Interviewer: A phenylalanine stands out as the only aromatic residue in a largely helical site on our target, an Rrf2 family transcriptional regulator from Alphaproteobacteria.

The target sequence is: MPLLSRKGILAIAAVIDVALNSESRPVSAKALASRQGLPPRHLEPVLQALVHDGILRGVRGPHGGYALGRDKADITANEILRAAGTVEDASDNPLPGSFLVAGVVLPALEQAEQAFASALGTIHLHELVKRAQTAAAP

The starting minibinder, 69 residues long, is: SSELREYLEQLRAALEFLAPFFTPEQRRRARRIGRRIERILRRGGDEFSPEAIEVFQQFAALFNSFANQ

A model of the two together, with the target as the first chain:
């Protein structure tokens, strides 16, 4: 049930970074974490989920790291967010068990989440990469 | 509750994330939804009120219209 959580934001940023920086060689977790201003241990579970879902692939060896697992035209923002959602987050706040929560609030949240997922399903990684390149250029 | 605040902040982040892809009309709708979120958050944003539910419904309508264009 992903809305744009912190893990979702990190996953999207990581995939964009790999797409931008892996043309000549794979991106190491250390280099990626350094560019994001994070310790590598914060990104490793997200990167492993992205590899598991085929969005990234691991490359072995002394010049190893991460590359895109599919063409950036074939990866959607929704897939990236769903992969991040498989990372365990036991800190999710439980919703109250009231009859209003189950009958009124949860259906409205589900509709919002479904609409968001549908919208992200129409946005491909190459579009996100293009916008990141434009934002970085004067 | 803190759960509502988190959901409202995630909706706001989603509006900002999609904003570059919206048409001018969709951006106007997004700004209106964003102002409602801000008002709820200023009041504490800790109960699932009818206004909060309307915000979720307006968000869904906007994002569905984007998905279907």
């Amino acid at each position: 049930m992903p809305l744009l959580s912190r893990k979702g934001i990190l996953a999207i940023a990581a995939v964009i970074d790999v797409a931008l920086n892996s043309e000549s060689r794979p991106v190491s977790a250390k280099a990626l974490a350094s560019r994001q201003g994070l310790p590598p241990r914060h990104l490793e579970p997200v990167l492993q989920a992205l590899v598991h879902d085929g969005i990234l692939r691991g490359v072995r060896g002394p010049h190893g790291g991460y590359a895109l697992g599919r063409d950036k035209a074939d990866i959607t923002a929704n897939e990236i967010l769903r992969a991040a959602g498989t990372v365990e987050d036991a800190s999710d706040n439980p919703l109250p068990g009231s009859f209003l929560v189950a009958g009124v609030v949860l259906p409205a949240l589900e509709q919002a989440e479904q609409a968001f997922a549908s919208a992200l399903g129409t946005i491909h990684l190459h579009e996100l990469v293009k916008r990141a390149q434009t934002a970085a250029a004067p | 509750s803190s759960e509502l605040r988190e959901y409202l902040e995630q909706l706001r982040a989603a509006l900002e994330f999609l904003a570059p892809f919206f048409t001018p009309e969709q951006r106007r709708r997004a700004r209106r939804i964003g102002r409602r979120i801000e008002r709820i958050l200023r009041r504490g944003g800790d109960e699932f009120s009818p206004e909060a539910i309307e915000v979720f419904q307006q968000f869904a309508a906007l994002f569905n219209s984007f998905a279907n264009q």

How do they meet?

Designer: That residue is the target's Phe116, and the binder's first and third helices lie around it, covering a mostly nonpolar surface. All structures and outcomes here come from comparing computed interfaces, not from measurement. Each mutant carries swaps in the binder and is judged against the incumbent, the best design so far.

Interviewer: What happens with Ala14Val and Ile53Phe?

Designer: A large predicted loss. In the incumbent, Ala14 on the first helix sits against the target's Phe116, and Ile53 on the third meets its Val104. The mutant cannot be placed reliably. Both swaps add bulk, so crowding is plausible, but either could be responsible.

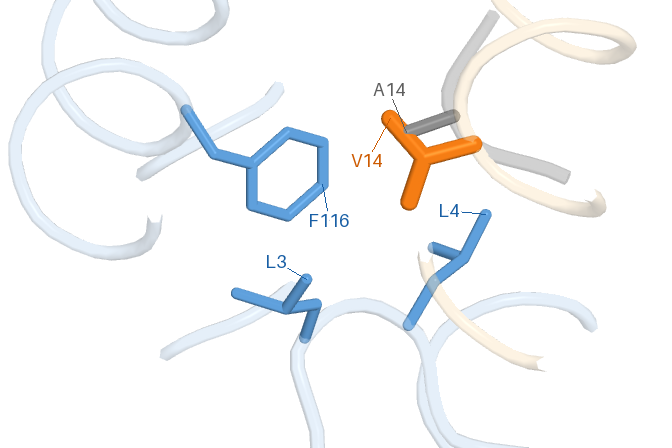
Ala14Val beside target Leu3, Leu4 and Phe116, with the old side chain gray, the new one orange and target residues blue. Throughout, dashed lines are the polar contacts of just the one model drawn; the description keeps to bonds found in a majority of the models.

Interviewer: And Ser2Asn, Tyr7Phe and Phe56Lys?

Designer: That mutant is far less likely to bind, by the model, and its position is uncertain. Ser2 has no steady partner to lose, whereas Tyr7 touches target Leu3 and Leu109, and Phe56 covers target Ala108 and Leu109. Putting a charged lysine on that nonpolar patch may be costly.

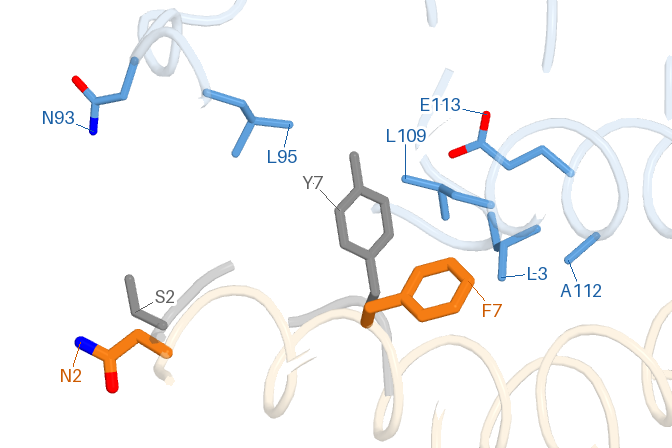
Tyr7Phe and Ser2Asn, with target Leu3, Asn93, Leu95 and Leu109.

Interviewer: What about Ala14Leu with Phe21Lys?

Designer: The predicted loss is large, and no dependable complex emerges. Leucine enlarges the side chain facing target Phe116, while lysine removes a first-helix ring resting on target Ile123, Leu128 and Arg131. Crowding or repulsion from that arginine could explain it.

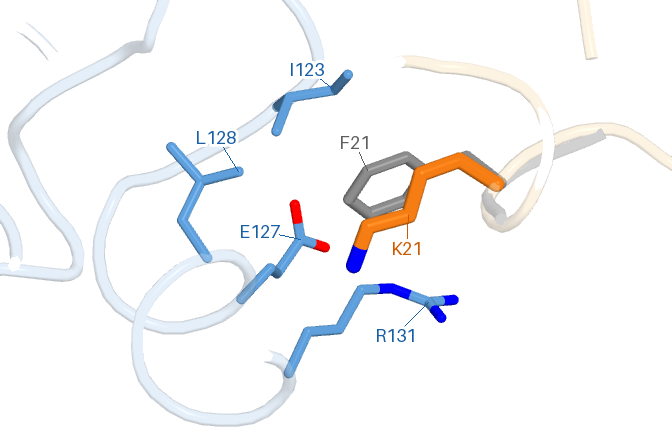
Phe21Lys laid onto the earlier design's pose, near target Ile123, Glu127, Leu128 and Arg131.

Interviewer: How do Tyr7Lys and Phe21Trp fare?

Designer: They bring a predicted gain, and this mutant becomes the incumbent. Lys7 gives up target Leu3 but keeps Leu109 and forms a salt bridge with the target's Glu113. Trp21 retains the old ring's partners, and its indole adds a hydrogen bond to target Glu127. Each pairs nonpolar contact with a polar interaction, so either or both may help.

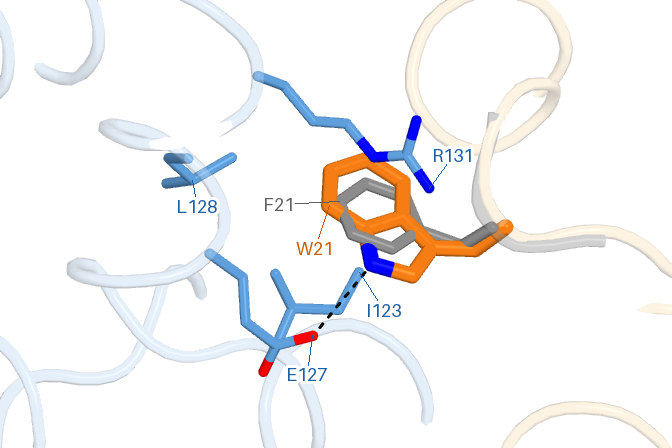
Phe21Trp among target Ile123, Glu127, Leu128 and Arg131.

Interviewer: What comes of Ala13Tyr, Gln57Met and Ala67Glu?

Designer: A large predicted loss. The swapped positions keep their respective target partners: Leu4, a faint touch of Ala108, and Ser118. Elsewhere some contacts form, while binder Gln10, Asn64 and Phe66 lose target Leu4, Ala115 and Ile123. The fit may shift, but the contacts offer no clear cause.

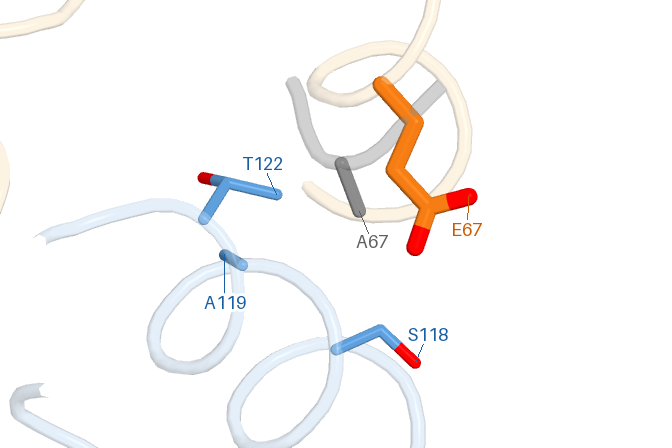
Ala67Glu beside target Ser118, Ala119 and Thr122.

Interviewer: Take Phe56Leu and Phe59Ile, both on the third helix.

Designer: This mutant is less likely to bind, by the model. Leu56 still reaches target Ala108 and Leu109. Phe59, however, spans the target's Leu3, Ala112 and Phe116, and isoleucine only grazes Ala112. The shorter, branched side chain seems unable to fill the ring's space, although the swaps are not tested separately.

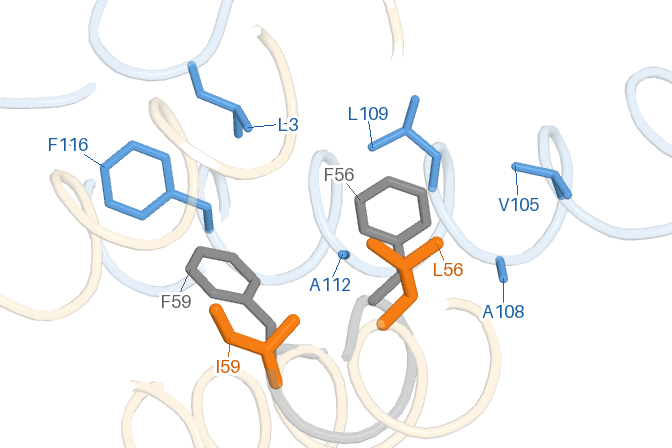
Phe56Leu and Phe59Ile, with target Leu3, Ala108, Leu109, Ala112 and Phe116.

Interviewer: What about Lys7Arg, Phe17Ile and Gln57Ile?

Designer: The model predicts a large loss and finds no trustworthy arrangement. Arginine preserves the charge facing target Glu113, and Gln57 has little contact to give up. Phe17, on the first helix, nestles among the target's Leu4, Ile12, Leu120 and Leu128. I suspect isoleucine underfills that hydrophobic pocket.

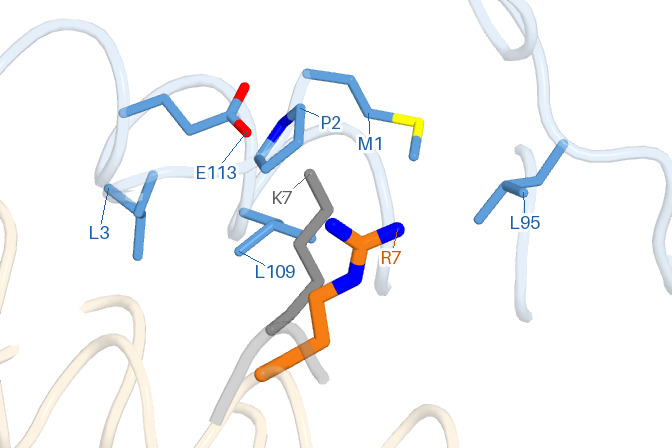
Lys7Arg near target Leu3, Leu95, Leu109 and Glu113.

Interviewer: And Phe48Met with Phe66Ile?

Designer: Binding becomes much less likely, by the model. These lie at opposite ends of the third helix. Met48 keeps target Val105 and adds Leu100, while Ile66 keeps target Ala119 but loses Ile123. Binder Leu18 even gains contacts, so these modest changes leave the size of the drop unexplained.

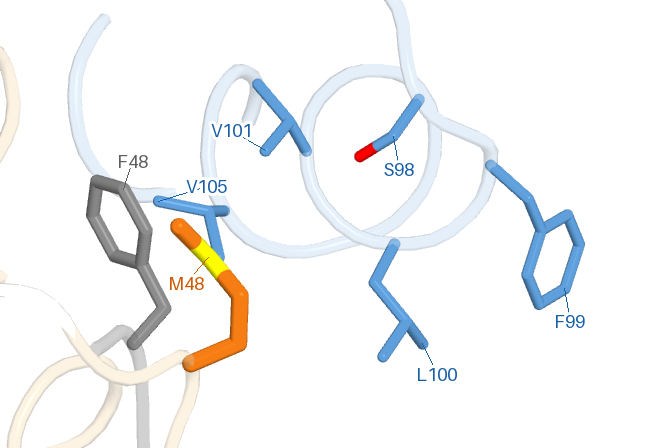
Phe48Met beside target Ser98, Leu100 and Val105.

Interviewer: How about Phe48Glu with Phe63Met?

Designer: This one is more likely to bind, by the model, so both swaps are carried forward. Glu48 leaves target Val105 and just brushes Ser98. Met63, on the third helix, keeps the ring's target partners, Ala115, Phe116 and Ala119, while binder Leu18 moves from target Ile123 to Phe116. A flexible chain may settle better against that helix, and glutamate may suit an exposed edge.

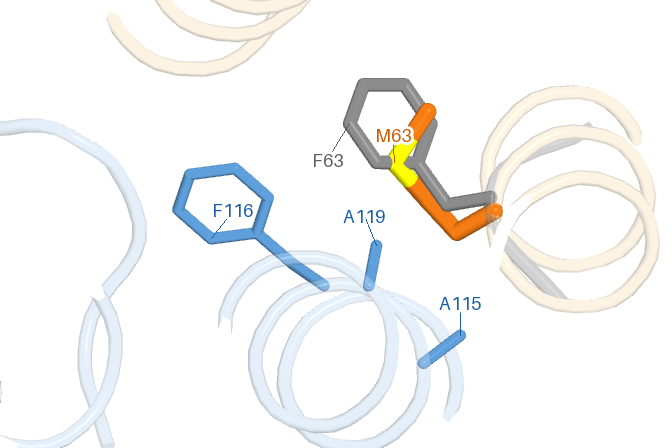
Phe63Met facing target Ala115, Phe116 and Ala119.

Interviewer: What do Leu4Gln and Phe17Glu do?

Designer: They give a large predicted loss. The binder's Leu4 has no steady contact, and glutamine there merely skims target Val105. Glu17 keeps the target's Leu4 but loses its Ile12, Leu120 and Leu128. Burying a carboxylate among such side chains is unfavorable, which makes that swap the likelier cause.

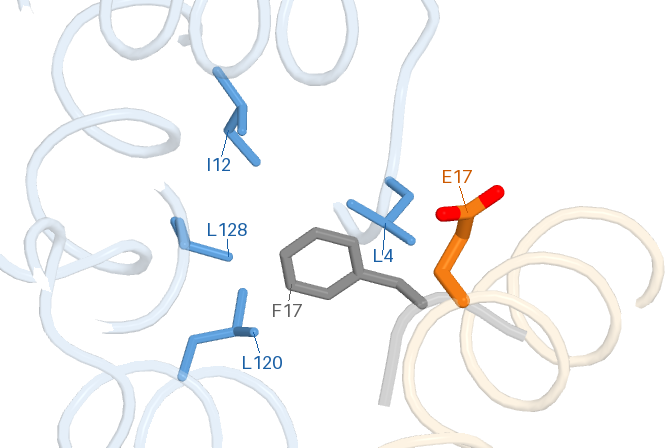
Phe17Glu with target Leu4, Ile12, Leu120 and Leu128.

Interviewer: Consider Lys7Phe and Gln10Leu, on the first helix.

Designer: By the model, that mutant is far less likely to bind. Phe7 stays against target Leu109 but cannot make the salt bridge to Glu113. Gln10 lies along the target's Leu3, Leu4 and Ser5, whereas leucine keeps only Leu3. This region may favor side chains with polar tips.

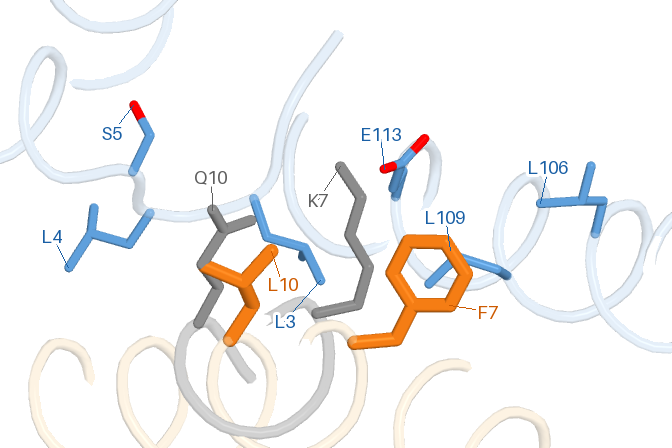
Lys7Phe and Gln10Leu, with target Leu3, Leu4, Ser5, Leu109 and Glu113.

Interviewer: What happens with Glu3Ala, Glu51Leu and Met63Leu?

Designer: A predicted gain, giving a new incumbent. Glu3 only skirts the target loop from Asn93 to Pro96, while Ala3 settles against its Asn93 and Leu95, and binder Leu4 now meets that Leu95 too. Position 51 has no steady partner before or after, and Leu63 keeps methionine's contacts. Alanine may let the first helix approach the loop, though the credit cannot be divided.

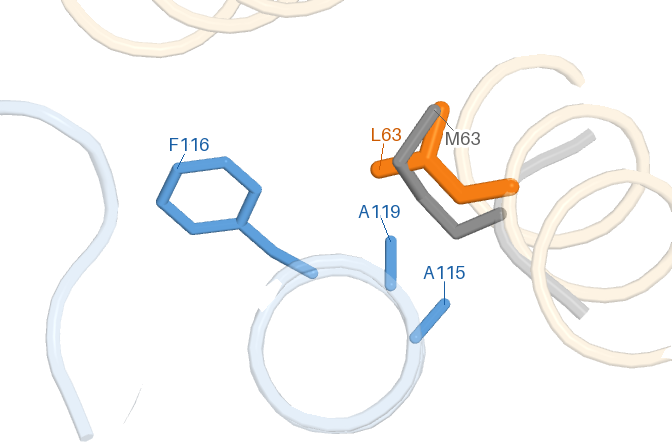
Met63Leu facing target Ala115, Phe116 and Ala119.

Interviewer: And Leu11Met, Leu18Val and Phe66Asp?

Designer: The prediction is about the same, so the incumbent stays. Met11 still touches target Leu3, and Val18 target Phe116. Asp66 loses the ring's contacts with target Ala119 and Ile123, and nearby binder residues loosen too. That end of the third helix seems tolerant, unless the other swaps compensate, so lost contact at position 66 is a weak explanation for the earlier Phe66Ile mutant.

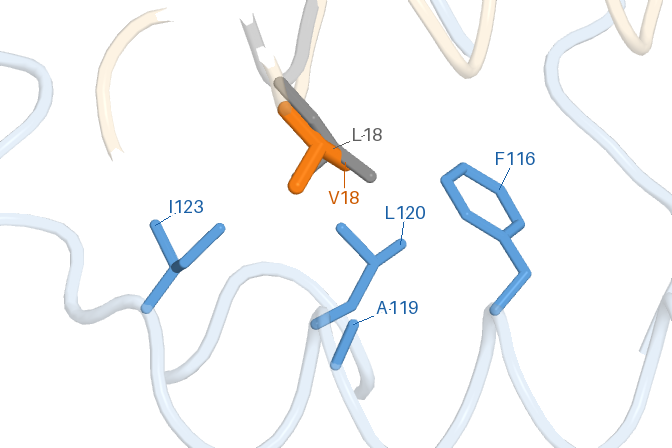
Leu18Val near target Phe116, Ala119, Leu120 and Ile123.

Interviewer: What about Lys7Ile, Leu18Met and Asn64Ile?

Designer: Together they produce a large predicted loss. Ile7 keeps target Leu109 and adds Leu95, Met18 keeps target Phe116 and adds Ile123, and position 64 still only grazes target Ala115. The contacts don't explain it. Nor can I blame a broken salt bridge, since Lys7 no longer shows one in this incumbent.

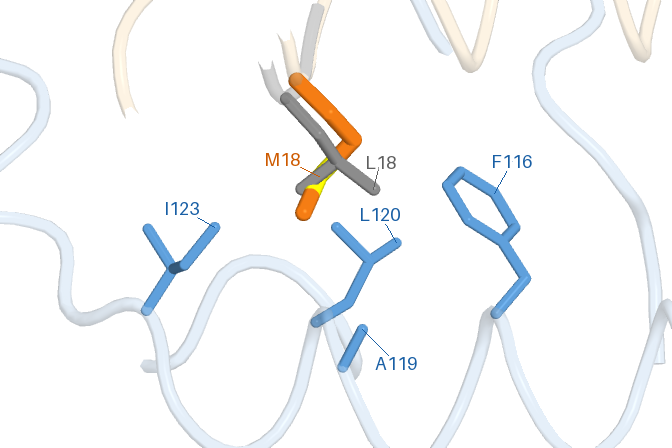
Leu18Met near target Phe116, Ala119, Leu120 and Ile123.

Interviewer: How do Leu4Ile, Phe17Ser and Ile53Met turn out?

Designer: Much less likely to bind, by the model. Ile4 weakens the contact with target Leu95, and Met53 keeps target Val105 but drops Val104. Ser17 leaves the hydrophobic pocket, retaining only a faint touch of the target's Leu4. An unfilled pocket would also fit the isoleucine and glutamate results at this position.

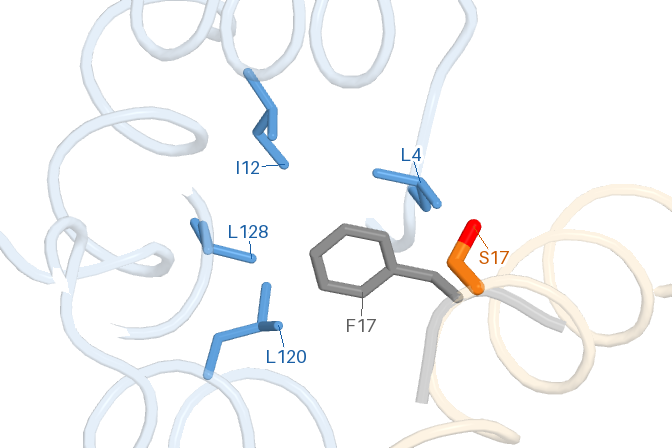
Phe17Ser with target Leu4, Ile12, Leu120 and Leu128.

Interviewer: And Ser49Ile with Leu63Val?

Designer: There is no real predicted change, and neither swap is kept. Position 49 skims target Val105 either way. Val63 holds target Ala115 but loses Phe116 and Ala119, while binder Leu18 and Ala67 pick up that Ala119. Neighbors may make up for the smaller side chain.

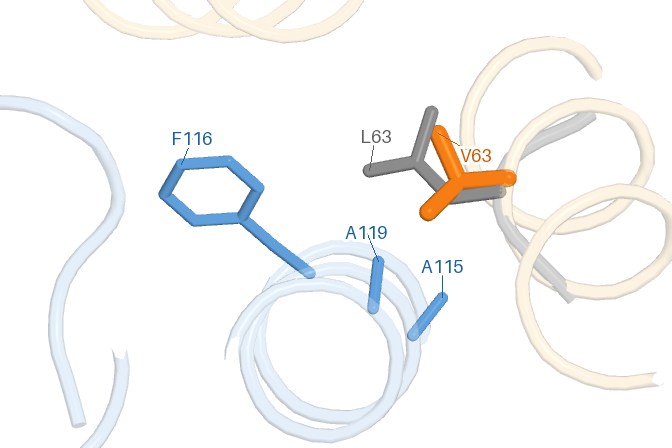
Leu63Val facing target Ala115, Phe116 and Ala119.

Interviewer: What comes of Ala14Met with Leu63Trp?

Designer: A large predicted loss, with no reliable placement on the target. Both incumbent residues touch target Phe116, and both replacements are bigger. Crowding around that ring is a reasonable inference, consistent with the valine and leucine mutants at position 14.

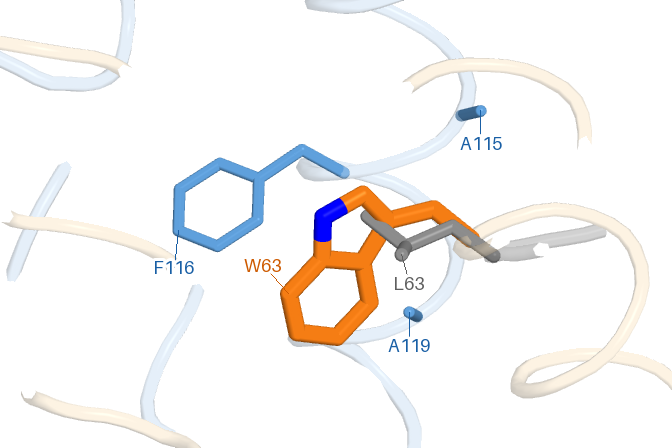
Leu63Trp facing target Ala115, Phe116 and Ala119.

Interviewer: Which design comes out best overall?

Designer: The incumbent carrying Glu3Ala, Tyr7Lys, Phe21Trp, Phe48Glu, Glu51Leu and Phe63Leu, the last by way of methionine. It is far more likely to bind than the start, by the model, and its interface is predicted with confidence.

Its sequence is: SSALREKLEQLRAALEFLAPWFTPEQRRRARRIGRRIERILRRGGDEESPLAIEVFQQFAALLNSFANQ

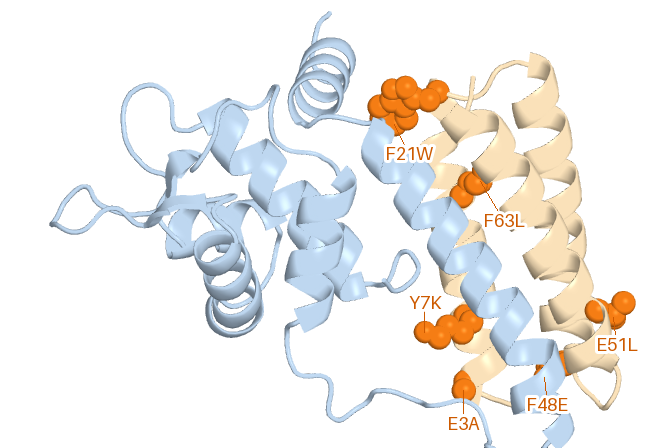
The whole final complex, with the target pale blue, the binder pale orange and side chains that differ from the start as orange spheres.

Interviewer: So what does this target want from a binder?

Designer: The predictions favor a closely fitted hydrophobic face with polar groups at its edges, though every mutant combines swaps, so individual roles are inferred. On the binder's first helix, that means Phe17 in the pocket of target Leu4, Ile12, Leu120 and Leu128, and a small Ala14 against target Phe116. Trp21 offers a broad ring and a hydrogen bond to target Glu127, Lys7 and Gln10 supply long chains with polar tips, and a small Ala3 suits the target loop at Asn93 and Leu95.

On the third helix, the predictions favor nonpolar residues at 53 and 56, a ring at 59, and a medium aliphatic chain at 63. The rings at 48 and 66 appear dispensable in some combinations. They argue against enlarging Ala14, shrinking or charging Phe17, making Lys7 nonpolar, putting lysine at 21 or 56, or crowding the target's Phe116 with tryptophan at 63.